Side-chain recognition between a minibinder and a DUF1877 family protein

The starting design was a 72-residue minibinder that lay against a DUF1877 family protein from Actinomycetes, possibly a single domain of it. All structures and binding outcomes here were computed, and none was checked by experiment.

Target sequence: MTLRVHTVLFDQDREMTLLDDLAPGADFAGFESFRTTVWGSDAMRALGARYFPVLNGENMLTVLPEEVADFLHECATVEAHLAEIAPHTDPQHSHGWHVEEISGRLATIQAAAERALEVGGGVLIW

Starting binder sequence: NVPFDEMPFRLRMTLLFGGLSFKFDIRVNLDGSEALVRIEAPPGTPPELLASVREIGELARRRTAAEVKAMQ

Folding the sequences together gives this model.
């Protein structure tokens, strides 16, 4: 199972419509292990991130329309510190490989959040 | 087992996928230990697309149950 990211619309009753009519793989937000090794890691918390650490565990992250600008700011902070977040201890993959993999997943998440600004919606990661 | 319509927590979602619209109705019991999902798919939905939609529905079921558990 992998993490998925969606741009969502909320109606007056707070029901979500997921706008994922994109190409296959355009919703890939990382491997399930990223919940503890990347998004919900101690390194992420040390940056002062407020949104990504919610993904530590089995929970979903819902970013409300009024929160999207703050979430994009957090995404930019994470992007600037990928070397600090990326694992160093994996014998199968270099630190640089992890940086590049996380960069790709973060770009997918940022794209969903930018679309959310355009449509007045939010972001769901689960 | 608690019947679907009597479960106290409800999450309803629409998924726009493959040019079609799918409705999810997710119900969770009080402590998050039981969760069910119902999927309304358009008639004639291709089976391979429906398999992908069912995978998303199962993800939604598990995450909604986890959210209810976290509230405890």
């Amino acid at each position: 199972m992998t993490l998925r990211v969606h741009t969502v619309l909320f109606d007056q009753d707070r029901e979500m419509t997921l706008l994922d009519d994109l190409a296959p793989g355009a919703d890939f937000a990382g491997f399930e292990s990223f919940r503890t090794t990347v998004w919900g890691s101690d390194a992420m918390r040390a940056l002062g991130a407020r949104y990504f650490p919610v993904l530590n565990g089995e929970n979903m992250l819902t970013v409300l329309p009024e929160e999207v600008a703050d979430f994009l700011h957090e995404c930019a902070t994470v992007e600037a510190h990928l070397a600090e977040i990326a694992p160093h201890t994996d014998p199968q993959h270099s630190h640089g490989w992890h940086v590049e993999e996380i960069s790709g997943r973060l770009a997918t998440i940022q794209a969903a959040a930018e679309r959310a600004l355009e449509v007045g919606g939010g972001v769901l990661i689960w | 087992n608690v019947p679907f319509d009597e479960m106290p927590f409800r999450l309803r979602m629409t998924l726009l996928f493959g040019g079609l619209s799918f409705k999810f109705d997710i119900r969770v019991n009080l402590d998050g230990s039981e969760a069910l999902v119902r999927i309304e798919a358009p008639p004639g939905t291709p089976p391979e697309l429906l398999a992908s939609v069912r995978e998303i529905g199962e993800l939604a079921r598990r995450r909604t149950a986890a959210e209810v558990k976290a509230m405890q």

A binder strand paired with a target strand, with backbone hydrogen bonds running from binder Thr14 and Leu16 to target Met16, Leu18 and Asp20. Beside them, binder Arg12 formed a salt bridge with target Glu15. A binder helix covered the neighbouring surface, where Leu59, Ala60 and Arg63 gathered around target Trp126, and Arg63 also paired with target Glu32. Each trial made replacements in the baseline, the best design up to that point, and was compared with it.

The first trial combined F17K in the binder strand with R62L in the helix, and predicted binding was much stronger. Phe17 had only grazed target Asp20, whereas lysine lay against it and formed a salt bridge. Leu62 kept little of the arginine's contact with target Met1. The new charge pair was the likelier source of the gain, though it was not tested alone. Both replacements entered the baseline.

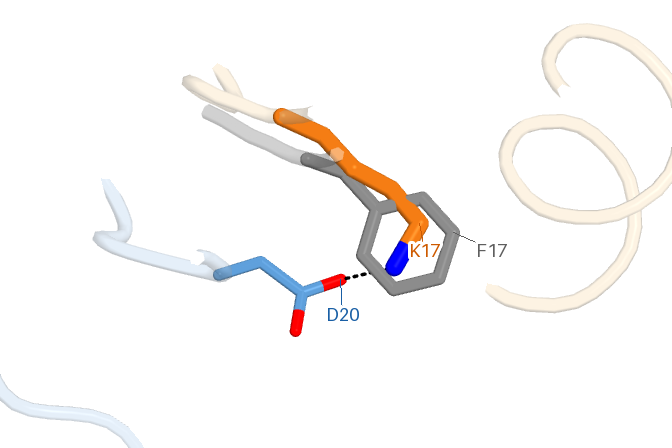
F17K beside target Asp20, with the old side chain in gray, the new one in orange and target residues in blue. Each close-up shows one of several predicted models, with close polar atoms joined by dashes; a bond that most other predictions lack is treated as absent in the text.

With G44D in a loop and A60M in the helix, the binder was predicted to bind worse. Position 44 made no lasting contact with the target in either form, and methionine met target Trp126 as alanine had. The contacts did not explain the decline, and the baseline stayed.

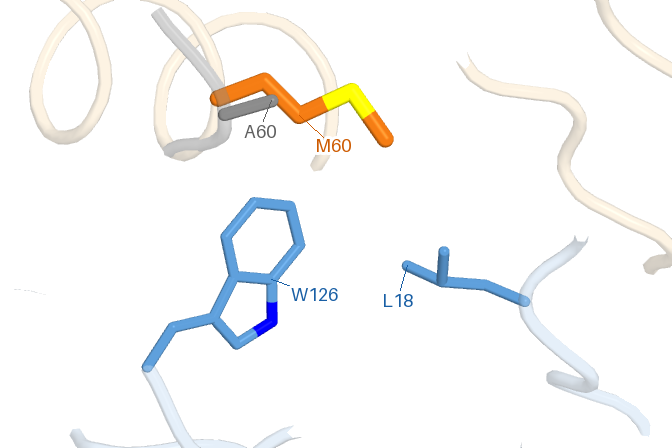
A60M with target Leu18 and Trp126.

The next trial paired T14Y with I56W, and the modelled interface deteriorated sharply, leaving no reliable placement of the binder. Thr14 had sat in the paired strand against target Thr17, and Ile56 on the helix against target Trp126. Either large aromatic ring may have crowded a site fitted to a compact, branched residue.

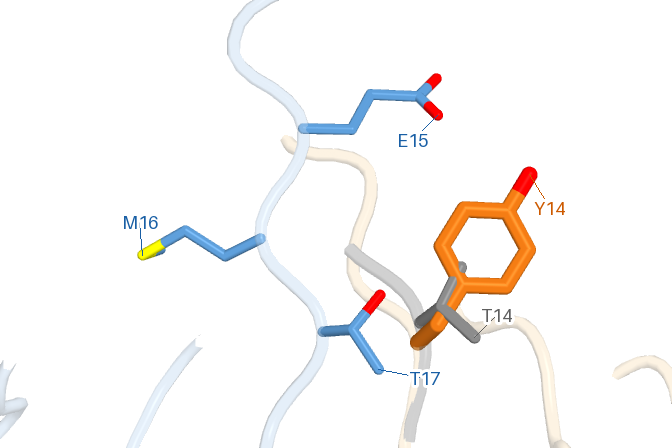
T14Y with target Glu15, Met16 and Thr17.

After L15E and A66L, predicted affinity decreased greatly, and the binder's position again became uncertain. Strand residue Leu15 had rested on target Leu18 and Asp20, so glutamate there would put a charge beside a hydrophobic group and another acid. Leucine in place of helix residue Ala66, next to target Glu58, may also have contributed.

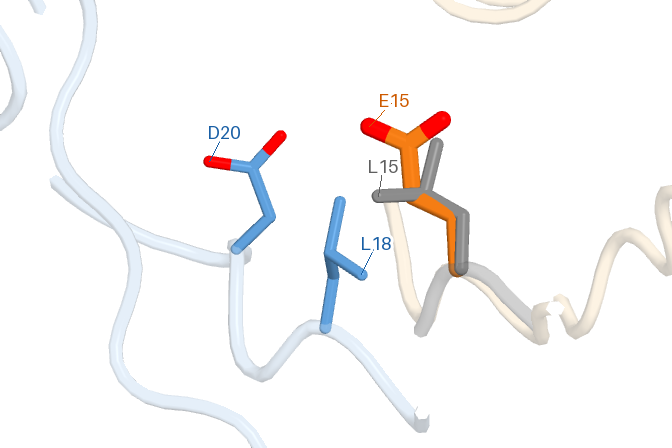
L15E with target Leu18 and Asp20.

The strand replacements M13L and K17I made the modelled interaction weaker. Leu13 still reached target Met16 and Trp126 but lost the methionine's contact with Leu18. Ile17 touched target Asp20, Asp21 and Leu22, yet could not form a salt bridge. Broader contact apparently did not make up for what the two original side chains had supplied.

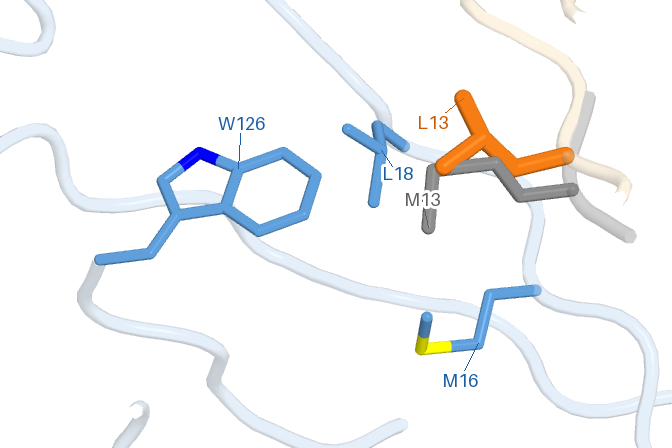
M13L with target Met16, Leu18 and Trp126.

L16N together with T64W left predicted binding about the same. Asn16 gave up the leucine's packing against target Thr17 and Leu19 but preserved the backbone hydrogen bonds to Leu18 and Asp20. On the helix, tryptophan was as marginal to target Met60 as threonine had been. The strand pairing evidently did not require leucine, but neither replacement was kept.

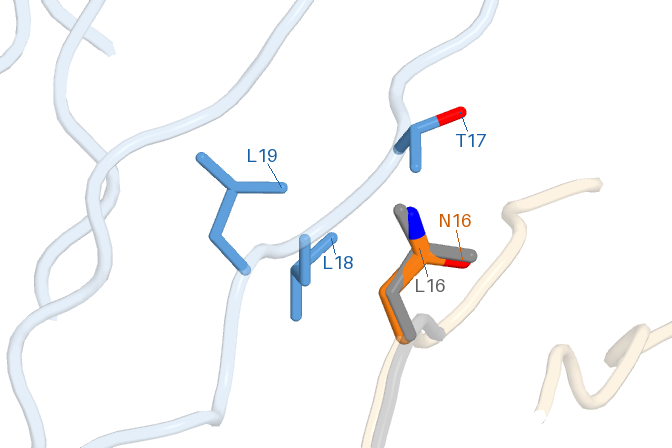
L16N with target Thr17, Leu18 and Leu19.

When K17D was combined with I56K, the binder was predicted to bind far worse and could not be placed with confidence. Aspartate at 17 would face target Asp20 with a like charge where there had been a salt bridge. Lysine at 56 would exchange a hydrophobic contact with target Trp126 for a positive charge near target Arg4. Either could have been costly.

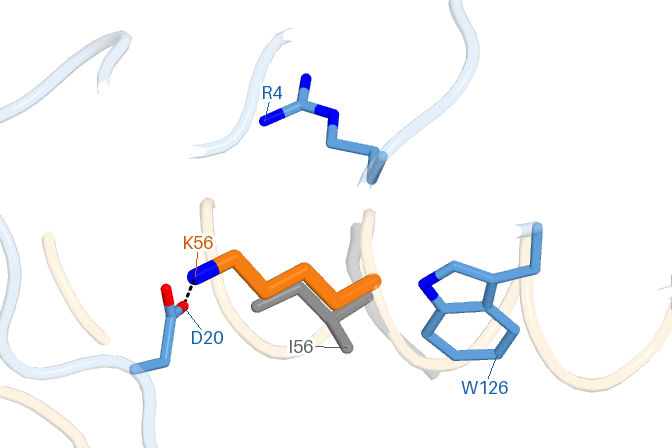
I56K with target Arg4, Asp20 and Trp126.

The helix replacements I56F and R63Y weakened predicted binding severely, and no dependable arrangement emerged. Arg63 had lain along target Met1, Met60 and Trp126 while pairing with Glu32, despite the like charge of nearby Arg35. Tyrosine could not supply that salt bridge. This was also the third substitute for Ile56 to accompany a collapse, suggesting a close fit beside target Trp126.

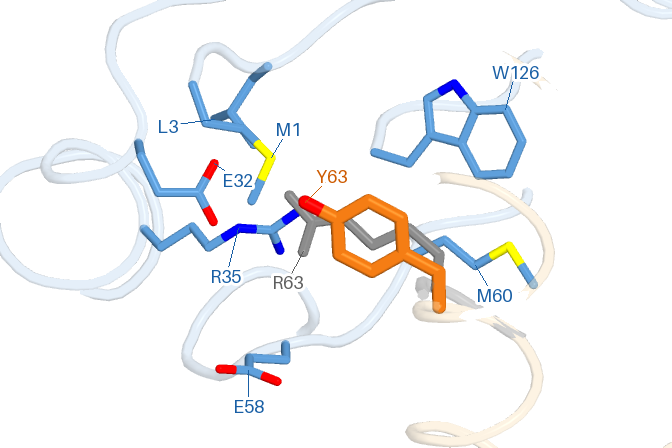
R63Y with target Met1, Leu3, Glu32, Arg35, Glu58, Met60 and Trp126.

A trial of L16H and A60V brought a large decrease in predicted affinity. His16 retained the leucine's packing and backbone bonds, and Val60 still touched target Trp126, but binder Met13 lost its contact with that ring. Valine branches next to the backbone and may have sat awkwardly in the helix, although the contacts alone hardly accounted for so large a loss.

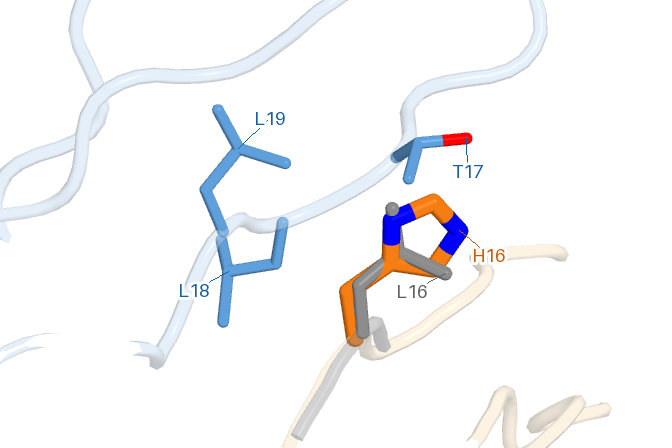
L16H with target Thr17, Leu18 and Leu19.

The modelled interaction got weaker with R12S and L15M, both in the strand. Met15 touched target Leu18 and Asp20 just as leucine had. Serine, short and neutral, lost both the packing and the salt bridge of Arg12 with target Glu15, which made it the more probable cause.

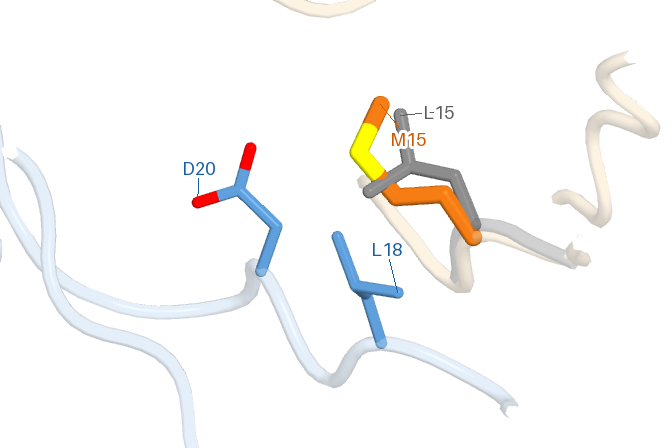
L15M with target Leu18 and Asp20.

L16E with R63H produced no appreciable change in predicted affinity, and the baseline stood. Glu16 kept the strand contacts. His63 lost the salt bridge to target Glu32 but stayed against Trp126 and hydrogen-bonded to the backbone of Glu58. Binder Ile56 gained contact with target Arg4, while binder Glu67 lost its hydrogen bond to the backbone of target Met60. These changes may have balanced, so the Glu32 bridge did not appear essential.

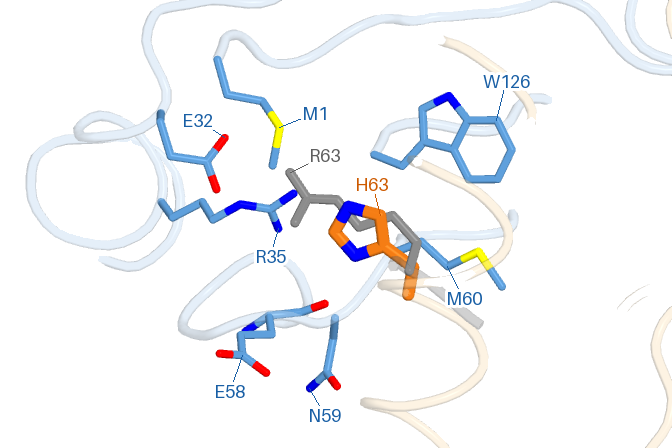
R63H with target Met1, Glu32, Arg35, Glu58, Asn59, Met60 and Trp126.

For L16K and L59W, predicted binding was weaker. Lys16 preserved the strand contacts, and Trp59 met the same target residues as leucine: Met1, Arg4 and Trp126. Binder Arg63 gained a salt bridge to target Glu58 and binder Ala70 reached that residue too, but binder Leu15 came away from target Leu18. The bulky ring may have shifted the binder at the expense of packing along the strand.

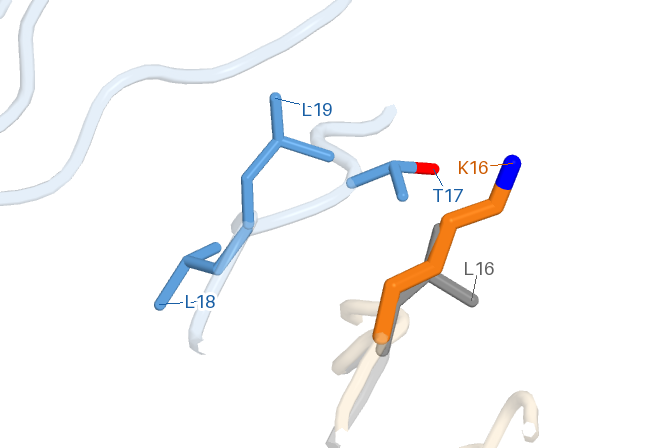
L16K with target Thr17, Leu18 and Leu19.

Combining L16R with A60M improved the modelled interface. Arg16 maintained the backbone bonds and lay along target Thr17 and Leu19. Binder Met60 now reached the target's own Met60 as well as Trp126, and binder Ala70 met target Glu58, though binder Met13 left Trp126 and binder Glu67 no longer packed against target Met60. Flexible methionine plausibly filled a hydrophobic gap, but A60M had fared worse alongside G44D, so its effect may have depended on its partner. Both replacements joined the baseline.

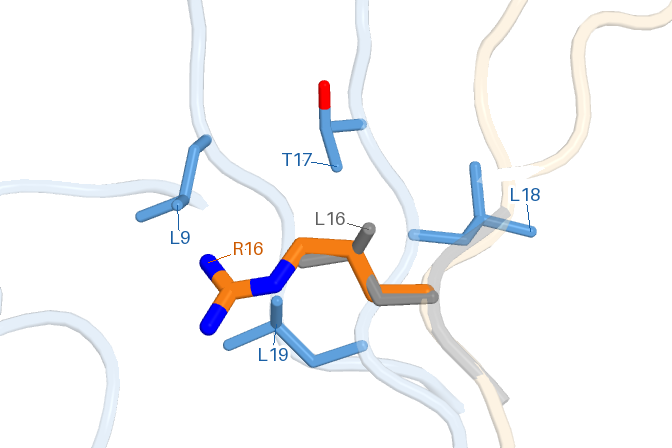
L16R with target Leu9, Thr17, Leu18 and Leu19.

G18A and the reversion M60A made predicted binding far weaker, with no trustworthy position for the binder. Alanine at 60 withdrew the long side chain from target Met60 and Trp126, but earlier designs had docked with alanine there. Gly18 made no sustained target contact, yet its loop may have needed a backbone shape that glycine adopts most easily.

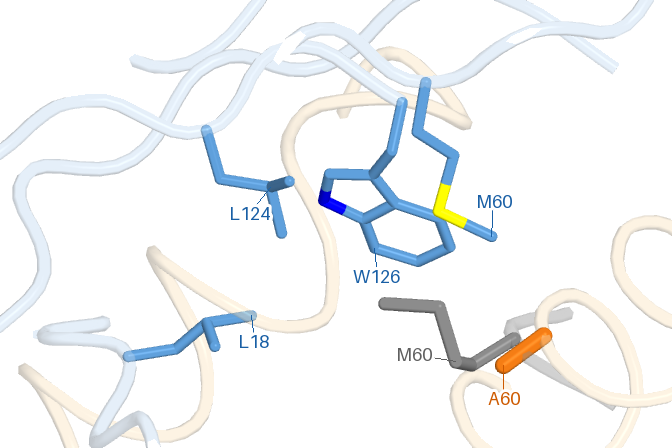
M60A, laid onto the earlier design's pose, with target Leu18, Met60, Leu124 and Trp126.

With K17L and L59R, the modelled interface deteriorated greatly and the docking became uncertain. Leucine at 17 could not form the salt bridge to target Asp20. Arginine at 59 would replace a hydrophobic contact with target Trp126 and bring positive charge toward target Arg4. The loss exceeded that in the trial containing K17I, hinting that Arg59 added a penalty.

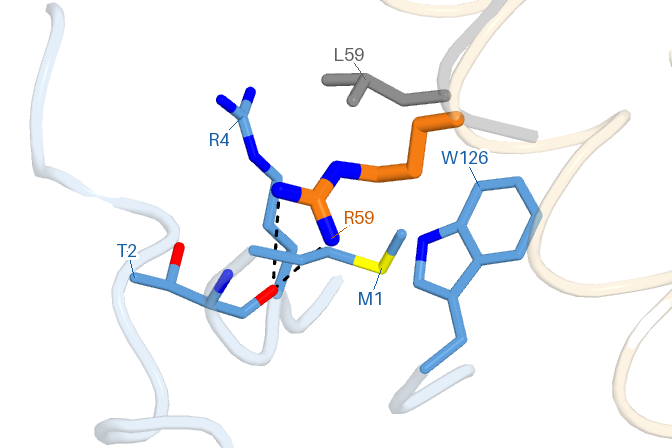
L59R with target Met1, Thr2, Arg4 and Trp126.

Predicted affinity decreased steeply after R12Y and R16E. Tyr12 only brushed target Glu15, without a salt bridge, while Glu16 kept the strand contacts. Binder Met60 and Ala70 parted from target Met60 and Glu58, respectively, although binder Leu59 and Glu67 gained contacts. Glutamate at 16 had been tolerated in an earlier pairing, so suspicion fell more on the loss of Arg12.

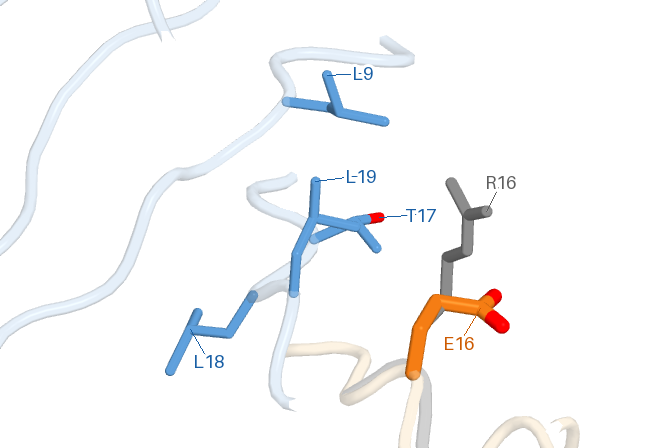
R16E with target Leu9, Thr17, Leu18 and Leu19.

The binder carrying M13I and R16M was predicted to bind much worse. Ile13 kept target Leu18 and added target Met16, and methionine at binder position 16 reproduced the arginine's contacts. On the helix, Leu59 gained target Arg4, while the Met60 residues of the two chains separated. These modest shifts did not clearly explain the size of the decline.

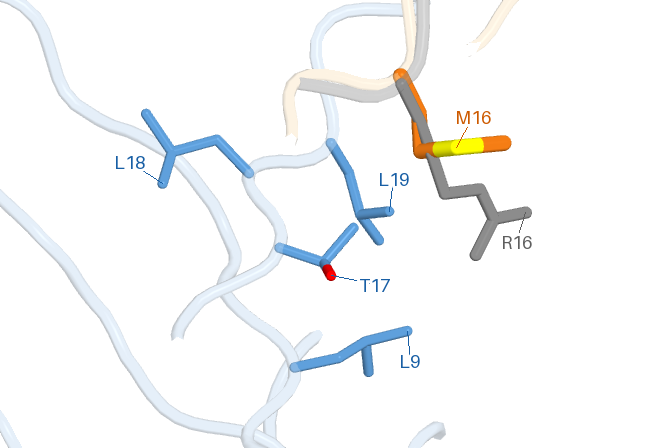
R16M with target Leu9, Thr17, Leu18 and Leu19.

M60I and E67L, both on the helix, made the modelled interaction much weaker. Ile60 touched target Trp126 but not target Met60, which also lost contact with binder Arg63. Leu67 could not make the glutamate's hydrogen bond to the backbone of target Met60 and only skimmed that loop. The helix seemed to have lost both nonpolar and polar holds there.

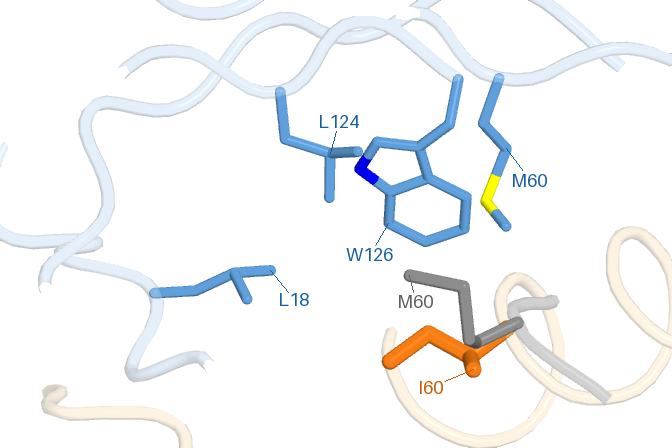
M60I with target Leu18, Met60, Leu124 and Trp126.

With the helix replacements A66K and M71A, predicted affinity increased. Ala66 had touched only target Glu58, whereas the longer lysine also reached target Met1. Its positive charge probably suited the nearby acid, although it formed no salt bridge. Position 71 stayed clear of the target in both forms, making Lys66 the likelier contributor. Both replacements were kept.

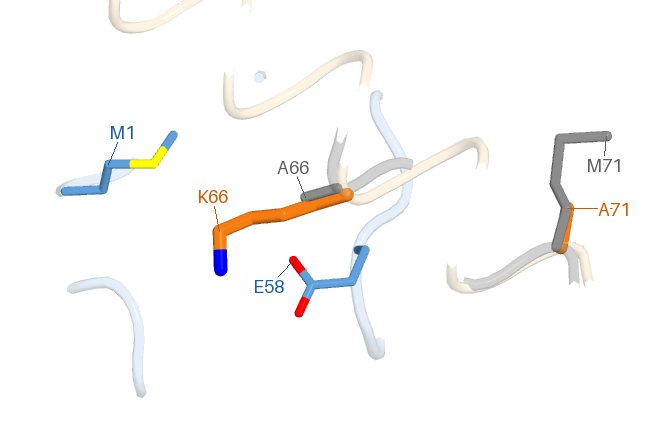
A66K and M71A with target Met1 and Glu58.

This design was the best overall, carrying L16R, F17K, A60M, R62L, A66K and M71A. Its interface was modelled with confidence, and it was predicted to bind far better than the starting design.

Final binder sequence: NVPFDEMPFRLRMTLRKGGLSFKFDIRVNLDGSEALVRIEAPPGTPPELLASVREIGELMRLRTAKEVKAAQ

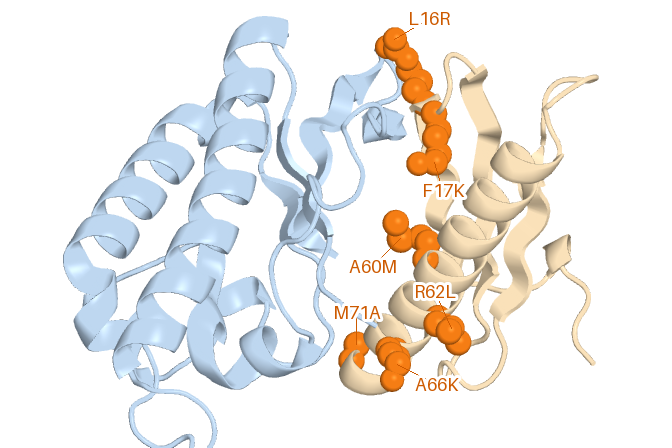
The final complex, with the target in pale blue, the binder in pale orange and side chains that differ from the start as orange spheres.

The predictions favored a binder strand paired through the backbone at positions 14 and 16, flanked by Arg12 and Lys17 to meet target Glu15 and Asp20. Within that strand they favored Met13, a compact Thr14 and a nonpolar residue at 15. Position 16 kept its backbone bonds with varied side chains, and arginine served in the best design. On the helix, they favored aliphatic Ile56, Leu59 and Met60 around target Trp126, bordered by Arg63 toward target Glu32 and Glu58, Lys66 toward target Met1 and Glu58, and Glu67 bonding to the backbone of target Met60.

Since replacements were always tested in pairs, the cautions remained inferences. The predictions disfavored acids near target Asp20, removal of either flanking positive charge, aromatic bulk at 14, 56 or 59, positive charge at 56 or 59, and branched valine or isoleucine at 60.